Engineer: What is the target?

Analyst: A phage tail assembly protein from Psychromonas, possibly just one domain. The site is mostly helical, with neighbouring loops.

Engineer: The target sequence is: MVNKITKKVELIKPIDVEEGEPIKSVELREPRAGEMRGLSFTNIMQLDVDTMTVLIPRISDLTERQMLNLSPVNMTPLFTGVVGFFVHIDSPSE

The starting design, a 93-residue minibinder, is: MSKIELYVRVLIKDVQLLIKEYGPDSPEYKRELNLEEIAFKDPLIEDLSGIFDREELRRVIREAGRELAEKARSPEEAREIIRRRFASLLERA

Predicted starting complex, target first:
Amino acid sequence: MVNKITKKVELIKPIDVEEGEPIKSVELREPRAGEMRGLSFTNIMQLDVDTMTVLIPRISDLTERQMLNLSPVNMTPLFTGVVGFFVHIDSPSE
Amino acid sequence: MSKIELYVRVLIKDVQLLIKEYGPDSPEYKRELNLEEIAFKDPLIEDLSGIFDREELRRVIREAGRELAEKARSPEEAREIIRRRFASLLERA
């Protein structure tokens, strides 16, 4: 199986790149055991910036440098998107 | 953790990071603090609009944003303001 579970999140402030249009949205892939290596699930659930700065480049096209220069406002879509992979989306009846 | 609790925690974290990055008196903080934009770009907003009235959500967010701009001078004050403004929603979740 080569298909991956992903979600697309819209950034609040586009990220400038050296060539091309600024990044306006980010596709996050569902983290697997390899991407989780060395990372604490508790820190992810607590929105630890250092942990997210390591994880997000492993599951997206963003680089660690882009995360280190990330505008604080973009934390909302990215961190919510990441935590959403671990928290079951409630069914309508719950 | 409920969806509204996660939503509120992320919102608090974002505002706290803005205060730490720019300082509460800076033009950058005041320019970047657009709580309605931040809150409605959160991926959870559509789920929450199914749980709570969307106009109630917008009103709470706008009132929180106004109070943050007027009064929040520290990360802890921002947390207290946001949790107080969202308290009714948090209790219903």

Analyst: The structures and binding effects here may be plausible, but all are computed, not measured.

Engineer: What do the binder edits Asp14Val and Tyr22Ala do?

Analyst: Both are in helix 1. Asp14 touches target Val73 and hydrogen-bonds to Thr76, while Tyr22 has no lasting contact. The mutant ranks higher, and both edits carry forward. Val14 meets target Val73, Met75 and Thr76. This largely nonpolar patch may prefer valine to a charge, though neither edit is tested alone.

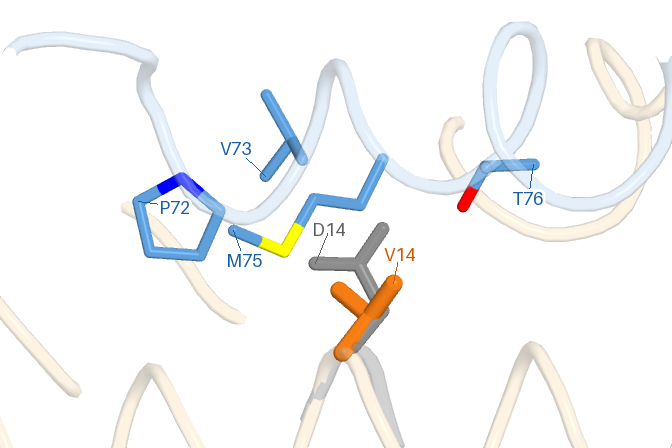
Asp14Val near target Pro72, Val73, Met75 and Thr76, with the old side chain gray, the new one orange and target residues blue. The close-ups each come from a single predicted structure, whose polar contacts are dashed; the text goes by what most predictions agree on, which may be fewer bonds.

Engineer: What about Pro43Val, in helix 2?

Analyst: Pro43 rests against target Pro77 and Thr80. This mutant ranks far higher and becomes the best design so far. Val43 only grazes that area, but the pose shifts: binder Tyr7, Lys13 and Leu35 gain target Thr80, Met75 and Lys13 respectively, while some other contacts go. Removing proline may let the helix settle differently.

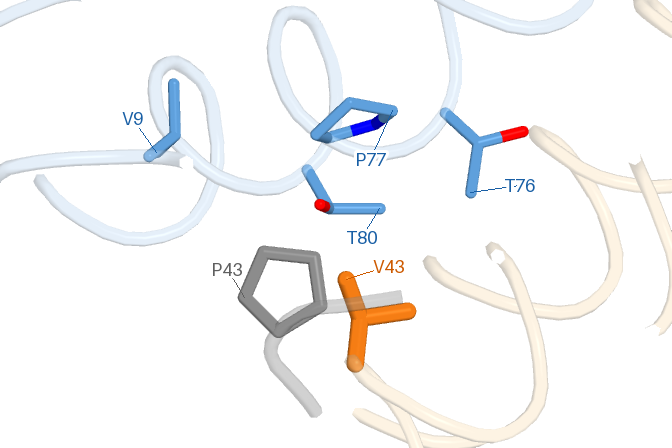
Pro43Val near target Thr76, Pro77 and Thr80.

Engineer: And Met1Ile with Ile38Phe?

Analyst: Met1, in the opening loop, brushes target Met45 and Val87, and Ile38, in helix 2, lies against target Ile12. A much weaker binder is expected, with no reliable placement. Phenylalanine may crowd Ile12, but either edit could be responsible.

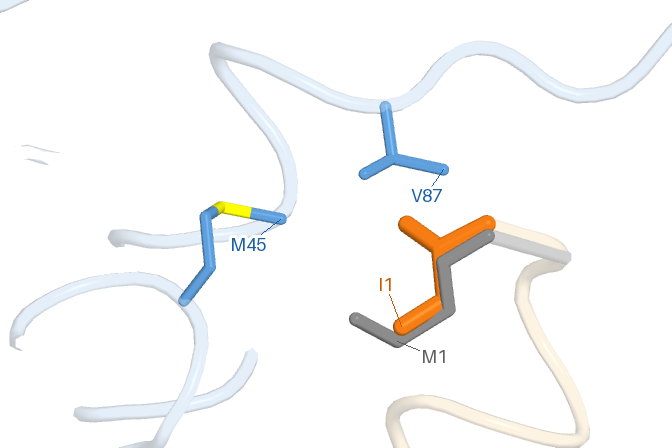
Met1Ile overlaid on the earlier pose, near target Met45 and Val87.

Engineer: How about Glu36Ala and Asp47Phe, both in helix 2?

Analyst: Glu36 touches and hydrogen-bonds to target Thr76, whereas Asp47 has no regular partner. The pair ranks far lower, and its binding position is uncertain. Alanine cannot make that side-chain bond, and phenylalanine may leave a greasy ring exposed.

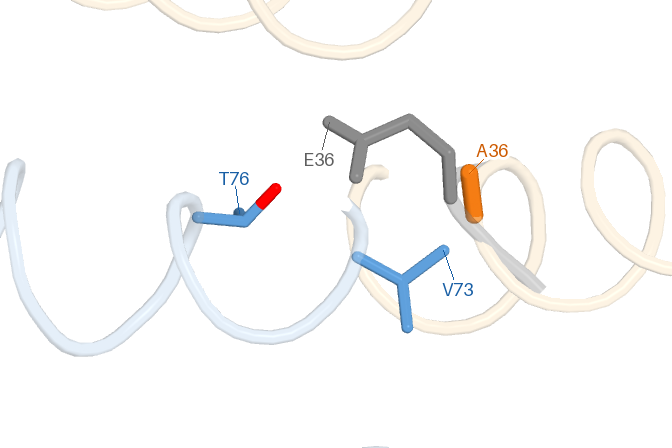
Glu36Ala near target Val73 and Thr76.

Engineer: Suppose we make Ile51Val in that helix?

Analyst: Ile51 just reaches target Asp90. The prediction is a much weaker binder. Val51 has no consistent contact, and binder Lys13 and Ala39 lose target Met75 and Thr76. Such a faint original contact hardly explains this, so isoleucine may support the binder's own fold.

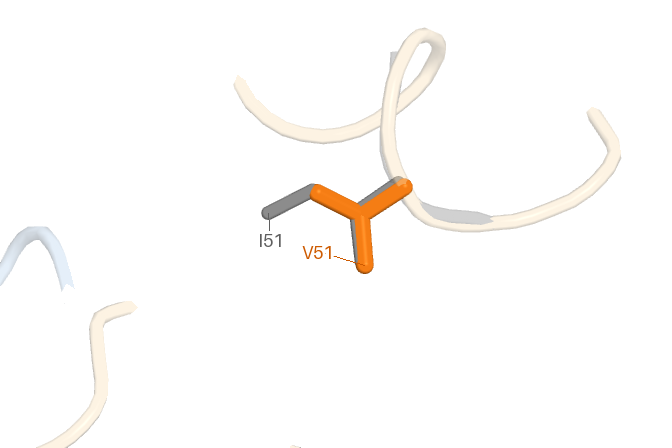
Ile51Val, with the old binder overlaid on the new pose and no target residue close enough to draw.

Engineer: What does Glu36Asn do?

Analyst: It replaces the glutamate bonded to target Thr76, and ranks far lower. Asn36 keeps a hydrogen bond there and touches Val73, but binder Val14, Ile38 and Ala39 lose target Pro72, Ile12 and Thr76. The bond alone seems insufficient, so length or charge may matter.

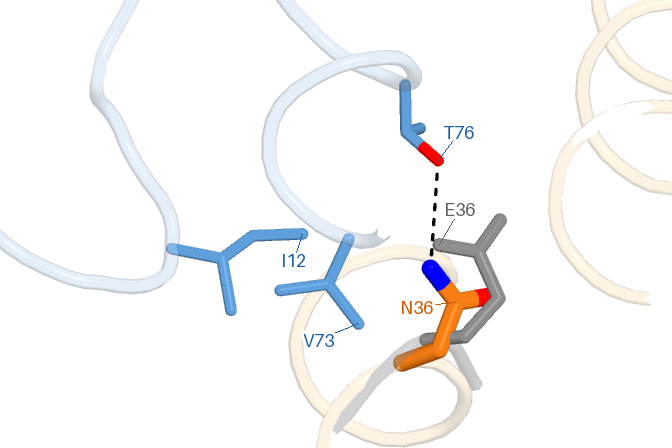
Glu36Asn near target Ile12, Val73 and Thr76.

Engineer: And Glu36Gln with Val43Gln?

Analyst: Glu36 holds target Thr76, and Val43 skims Thr76, Pro77 and Thr80. Again, a much weaker binder is expected. Gln36 preserves the Thr76 contacts and Gln43 hydrogen-bonds to Thr80, yet binder Ile38 and Ala39 lose their partners. The missing charge or the longer, polar residue at 43 may unseat helix 2.

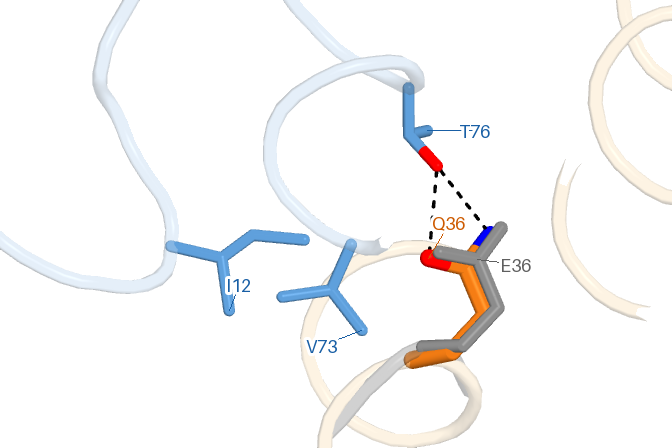
Glu36Gln near target Ile12, Val73 and Thr76.

Engineer: What happens with Glu32Tyr, also in helix 2?

Analyst: Glu32 forms a salt bridge with target Lys13. The mutant ranks far lower. Tyr32 instead touches target Val73 and hydrogen-bonds to Thr76, and binder Glu28 bonds to target Ser71. Binder Glu36 loses its Thr76 bond, and Val14 and Leu35 lose contacts. The new interactions apparently cannot replace the old arrangement.

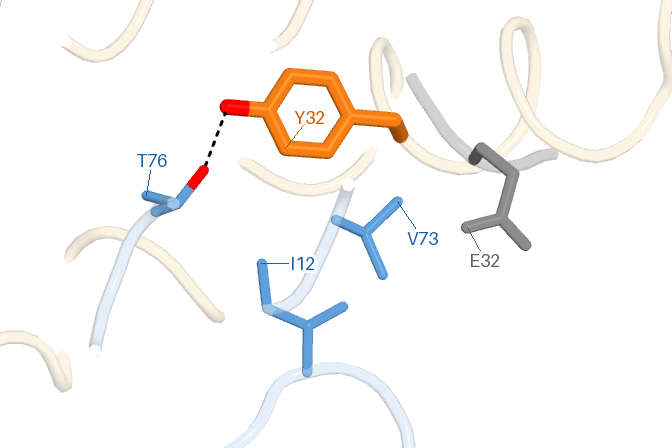
Glu32Tyr near target Ile12, Val73 and Thr76, with the old binder overlaid on the new pose.

Engineer: Take Glu32Arg together with Ile51Leu.

Analyst: Glu32 pairs with target Lys13, and Ile51 grazes target Asp90. This one ranks far lower, without a trustworthy pose. Arginine could repel the lysine, though the reshaped side chain at 51 may contribute.

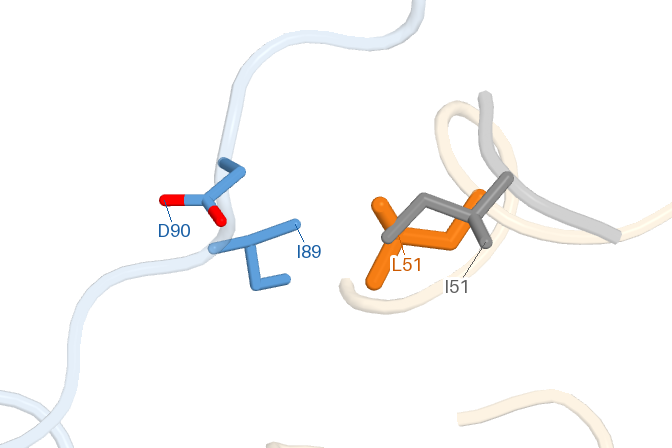
Ile51Leu overlaid on the earlier pose, near target Ile89 and Asp90.

Engineer: What of Leu17Ile with Glu32Pro?

Analyst: Leu17, in helix 1, sits against target Pro72 and Met75, while Glu32 supplies the salt bridge. The result is expected to be a much weaker binder, with no dependable placement. Proline removes the charge and may distort helix 2, and isoleucine's own effect is unknown.

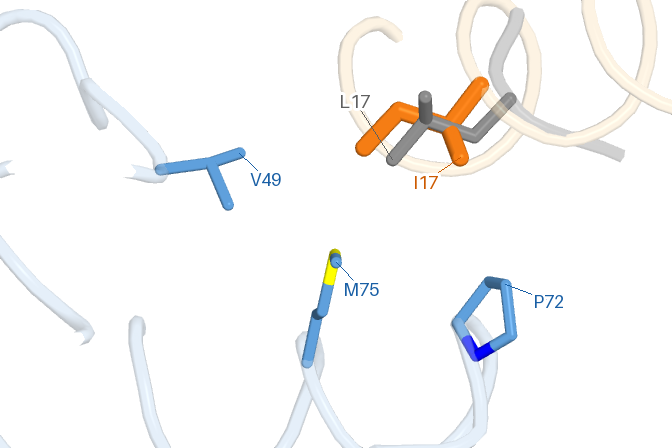
Leu17Ile near target Val49, Pro72 and Met75.

Engineer: And Val14Thr alone?

Analyst: In the best design so far, Val14 contacts target Pro72. Threonine there ranks far lower. It only brushes Pro72, Val73, Met75 and Thr76, and binder Lys13, Leu35 and Ala39 lose contacts. Since the two residues have similar shapes, the hydroxyl probably suits this patch poorly, as aspartate may have.

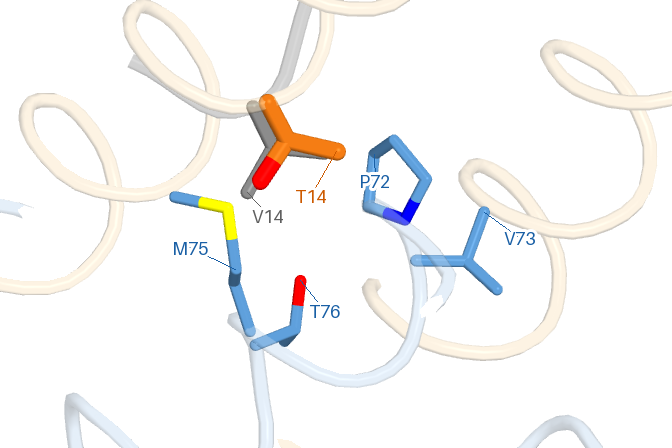
Val14Thr near target Pro72, Val73, Met75 and Thr76.

Engineer: How do Leu11Phe and Gly50Ser fare?

Analyst: Neither Leu11, in helix 1, nor Gly50, in helix 2, keeps contact with the target. The mutant is expected to be a stronger binder and is now the best design so far. Neither new residue engages the target, and binder Val10 loses target Thr76. Contacts don't explain the gain, which might come from a steadier fold.

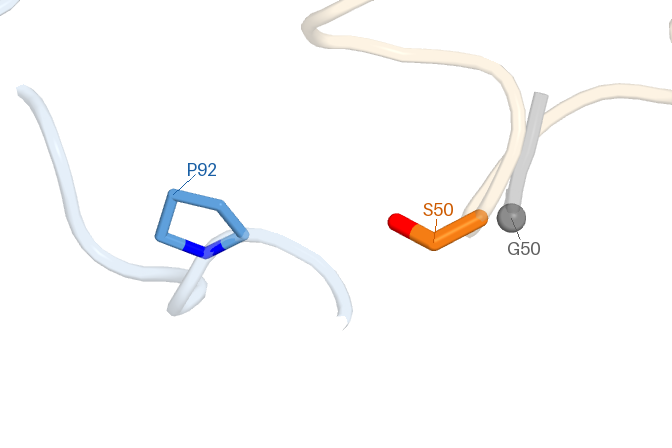
Gly50Ser near target Pro92.

Engineer: What about Lys3Arg and Tyr7Arg in helix 1?

Analyst: Lys3 hydrogen-bonds to target His88, and Tyr7 covers target Thr80 and Val83. Together the edits rank far lower. Arg3 touches Ile89 instead, and Arg7 retains only Thr80. Binder Leu6 loses target Met45 and Val87, and Val10 trades Phe79 for Thr76. Arginine may fit this nonpolar stretch poorly, but the edits aren't separated.

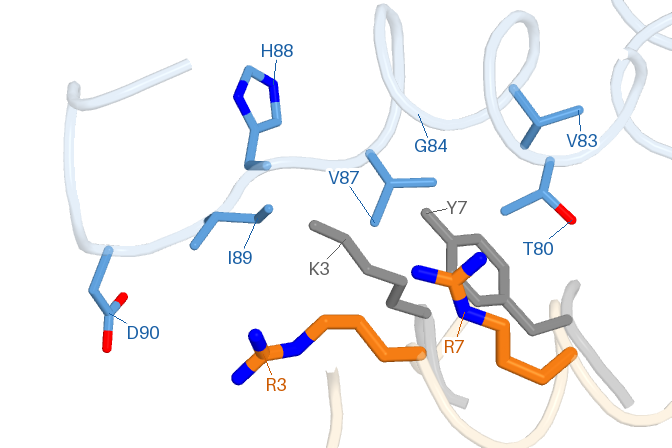
Lys3Arg and Tyr7Arg near target Thr80, Val83, His88 and Ile89.

Engineer: And Arg9Met with Lys13Ala, in the same helix?

Analyst: Arg9 brushes target Leu47, and binder Lys13 lies along Leu47 and Met75. The prediction is a weaker binder. Met9 settles against Leu47, but Ala13 loses touch with the target, as does binder Ile38. Lysine's long hydrocarbon stem probably provides packing that alanine cannot.

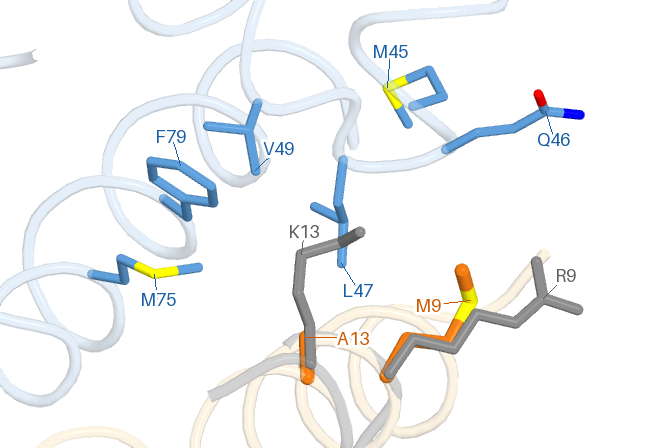
Arg9Met and Lys13Ala near target Leu47 and Met75.

Engineer: What if Glu32Pro accompanies Leu35Ile?

Analyst: Glu32 pairs with target Lys13, and nearby Leu35 touches target Ile12. The combination ranks far lower, and its pose is unresolved. Both proline mutants fare alike, which casts suspicion on proline without clearing Ile35.

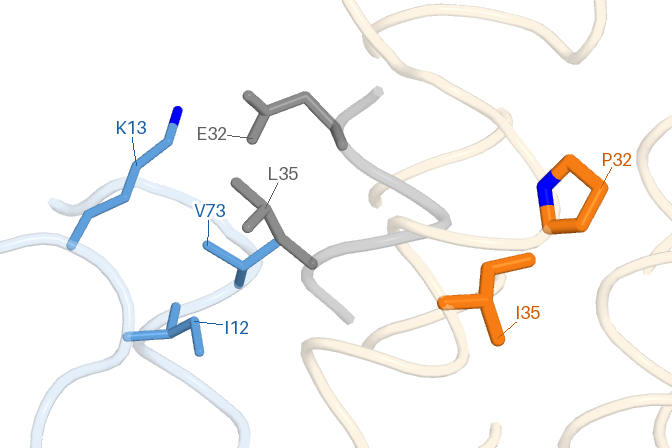
Glu32Pro and Leu35Ile overlaid on the earlier pose, near target Ile12, Lys13 and Val73.

Engineer: And Glu32Asp?

Analyst: It shortens the partner of target Lys13, and a much weaker binder is expected. The salt bridge survives and binder Glu21 gains target Pro72, but Ile38 and Phe40 lose target Ile12 and Thr76. Glutamate's reach may let the bridge form without disturbing helix 2.

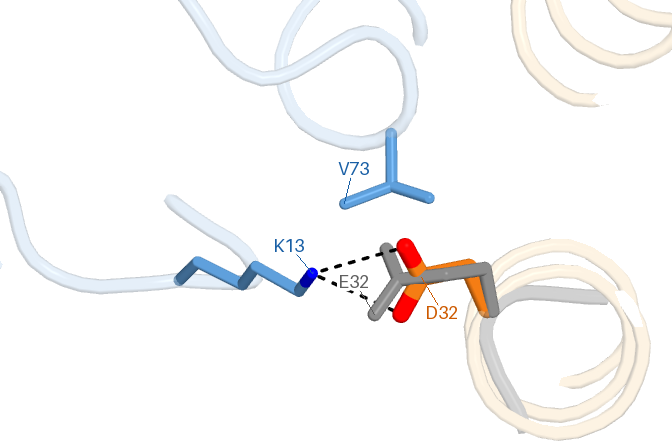
Glu32Asp near target Lys13 and Val73.

Engineer: Which design is best overall?

Analyst: The one carrying Leu11Phe, Asp14Val, Tyr22Ala, Pro43Val and Gly50Ser. It ranks far higher than the start, with a confidently predicted interface. Its sequence is: MSKIELYVRVFIKVVQLLIKEAGPDSPEYKRELNLEEIAFKDVLIEDLSSIFDREELRRVIREAGRELAEKARSPEEAREIIRRRFASLLERA

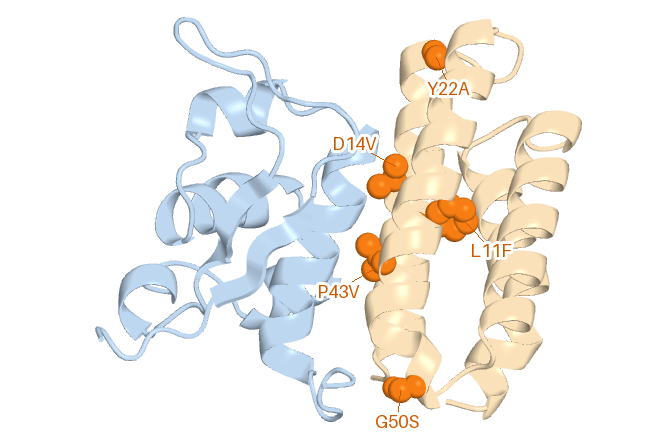
The final complex, with the target pale blue, the binder pale orange and changed side chains as orange spheres.

Engineer: So what does this target want from a binder?

Analyst: The predictions favor a largely nonpolar helix 1 face. Leu6, Tyr7 and Val10 cover the target patch around Leu47, Phe79 and Val83, while Val14, Leu17, Leu18 and the stem of Lys13 cover the one around Pro72 and Met75. Lys3 bonds to target His88.

In helix 2, they favor glutamate at 32 for target Lys13 and at 36 for Thr76. Nonpolar Leu35, Ile38, Ala39 and Phe40 meet target Ile12 or Thr76, with valine at 43 against Thr80 and isoleucine kept at 51.

They disfavor a polar residue at 14, proline in helix 2 and shorter stand-ins for either glutamate, even ones that keep the salt bridge or hydrogen bond.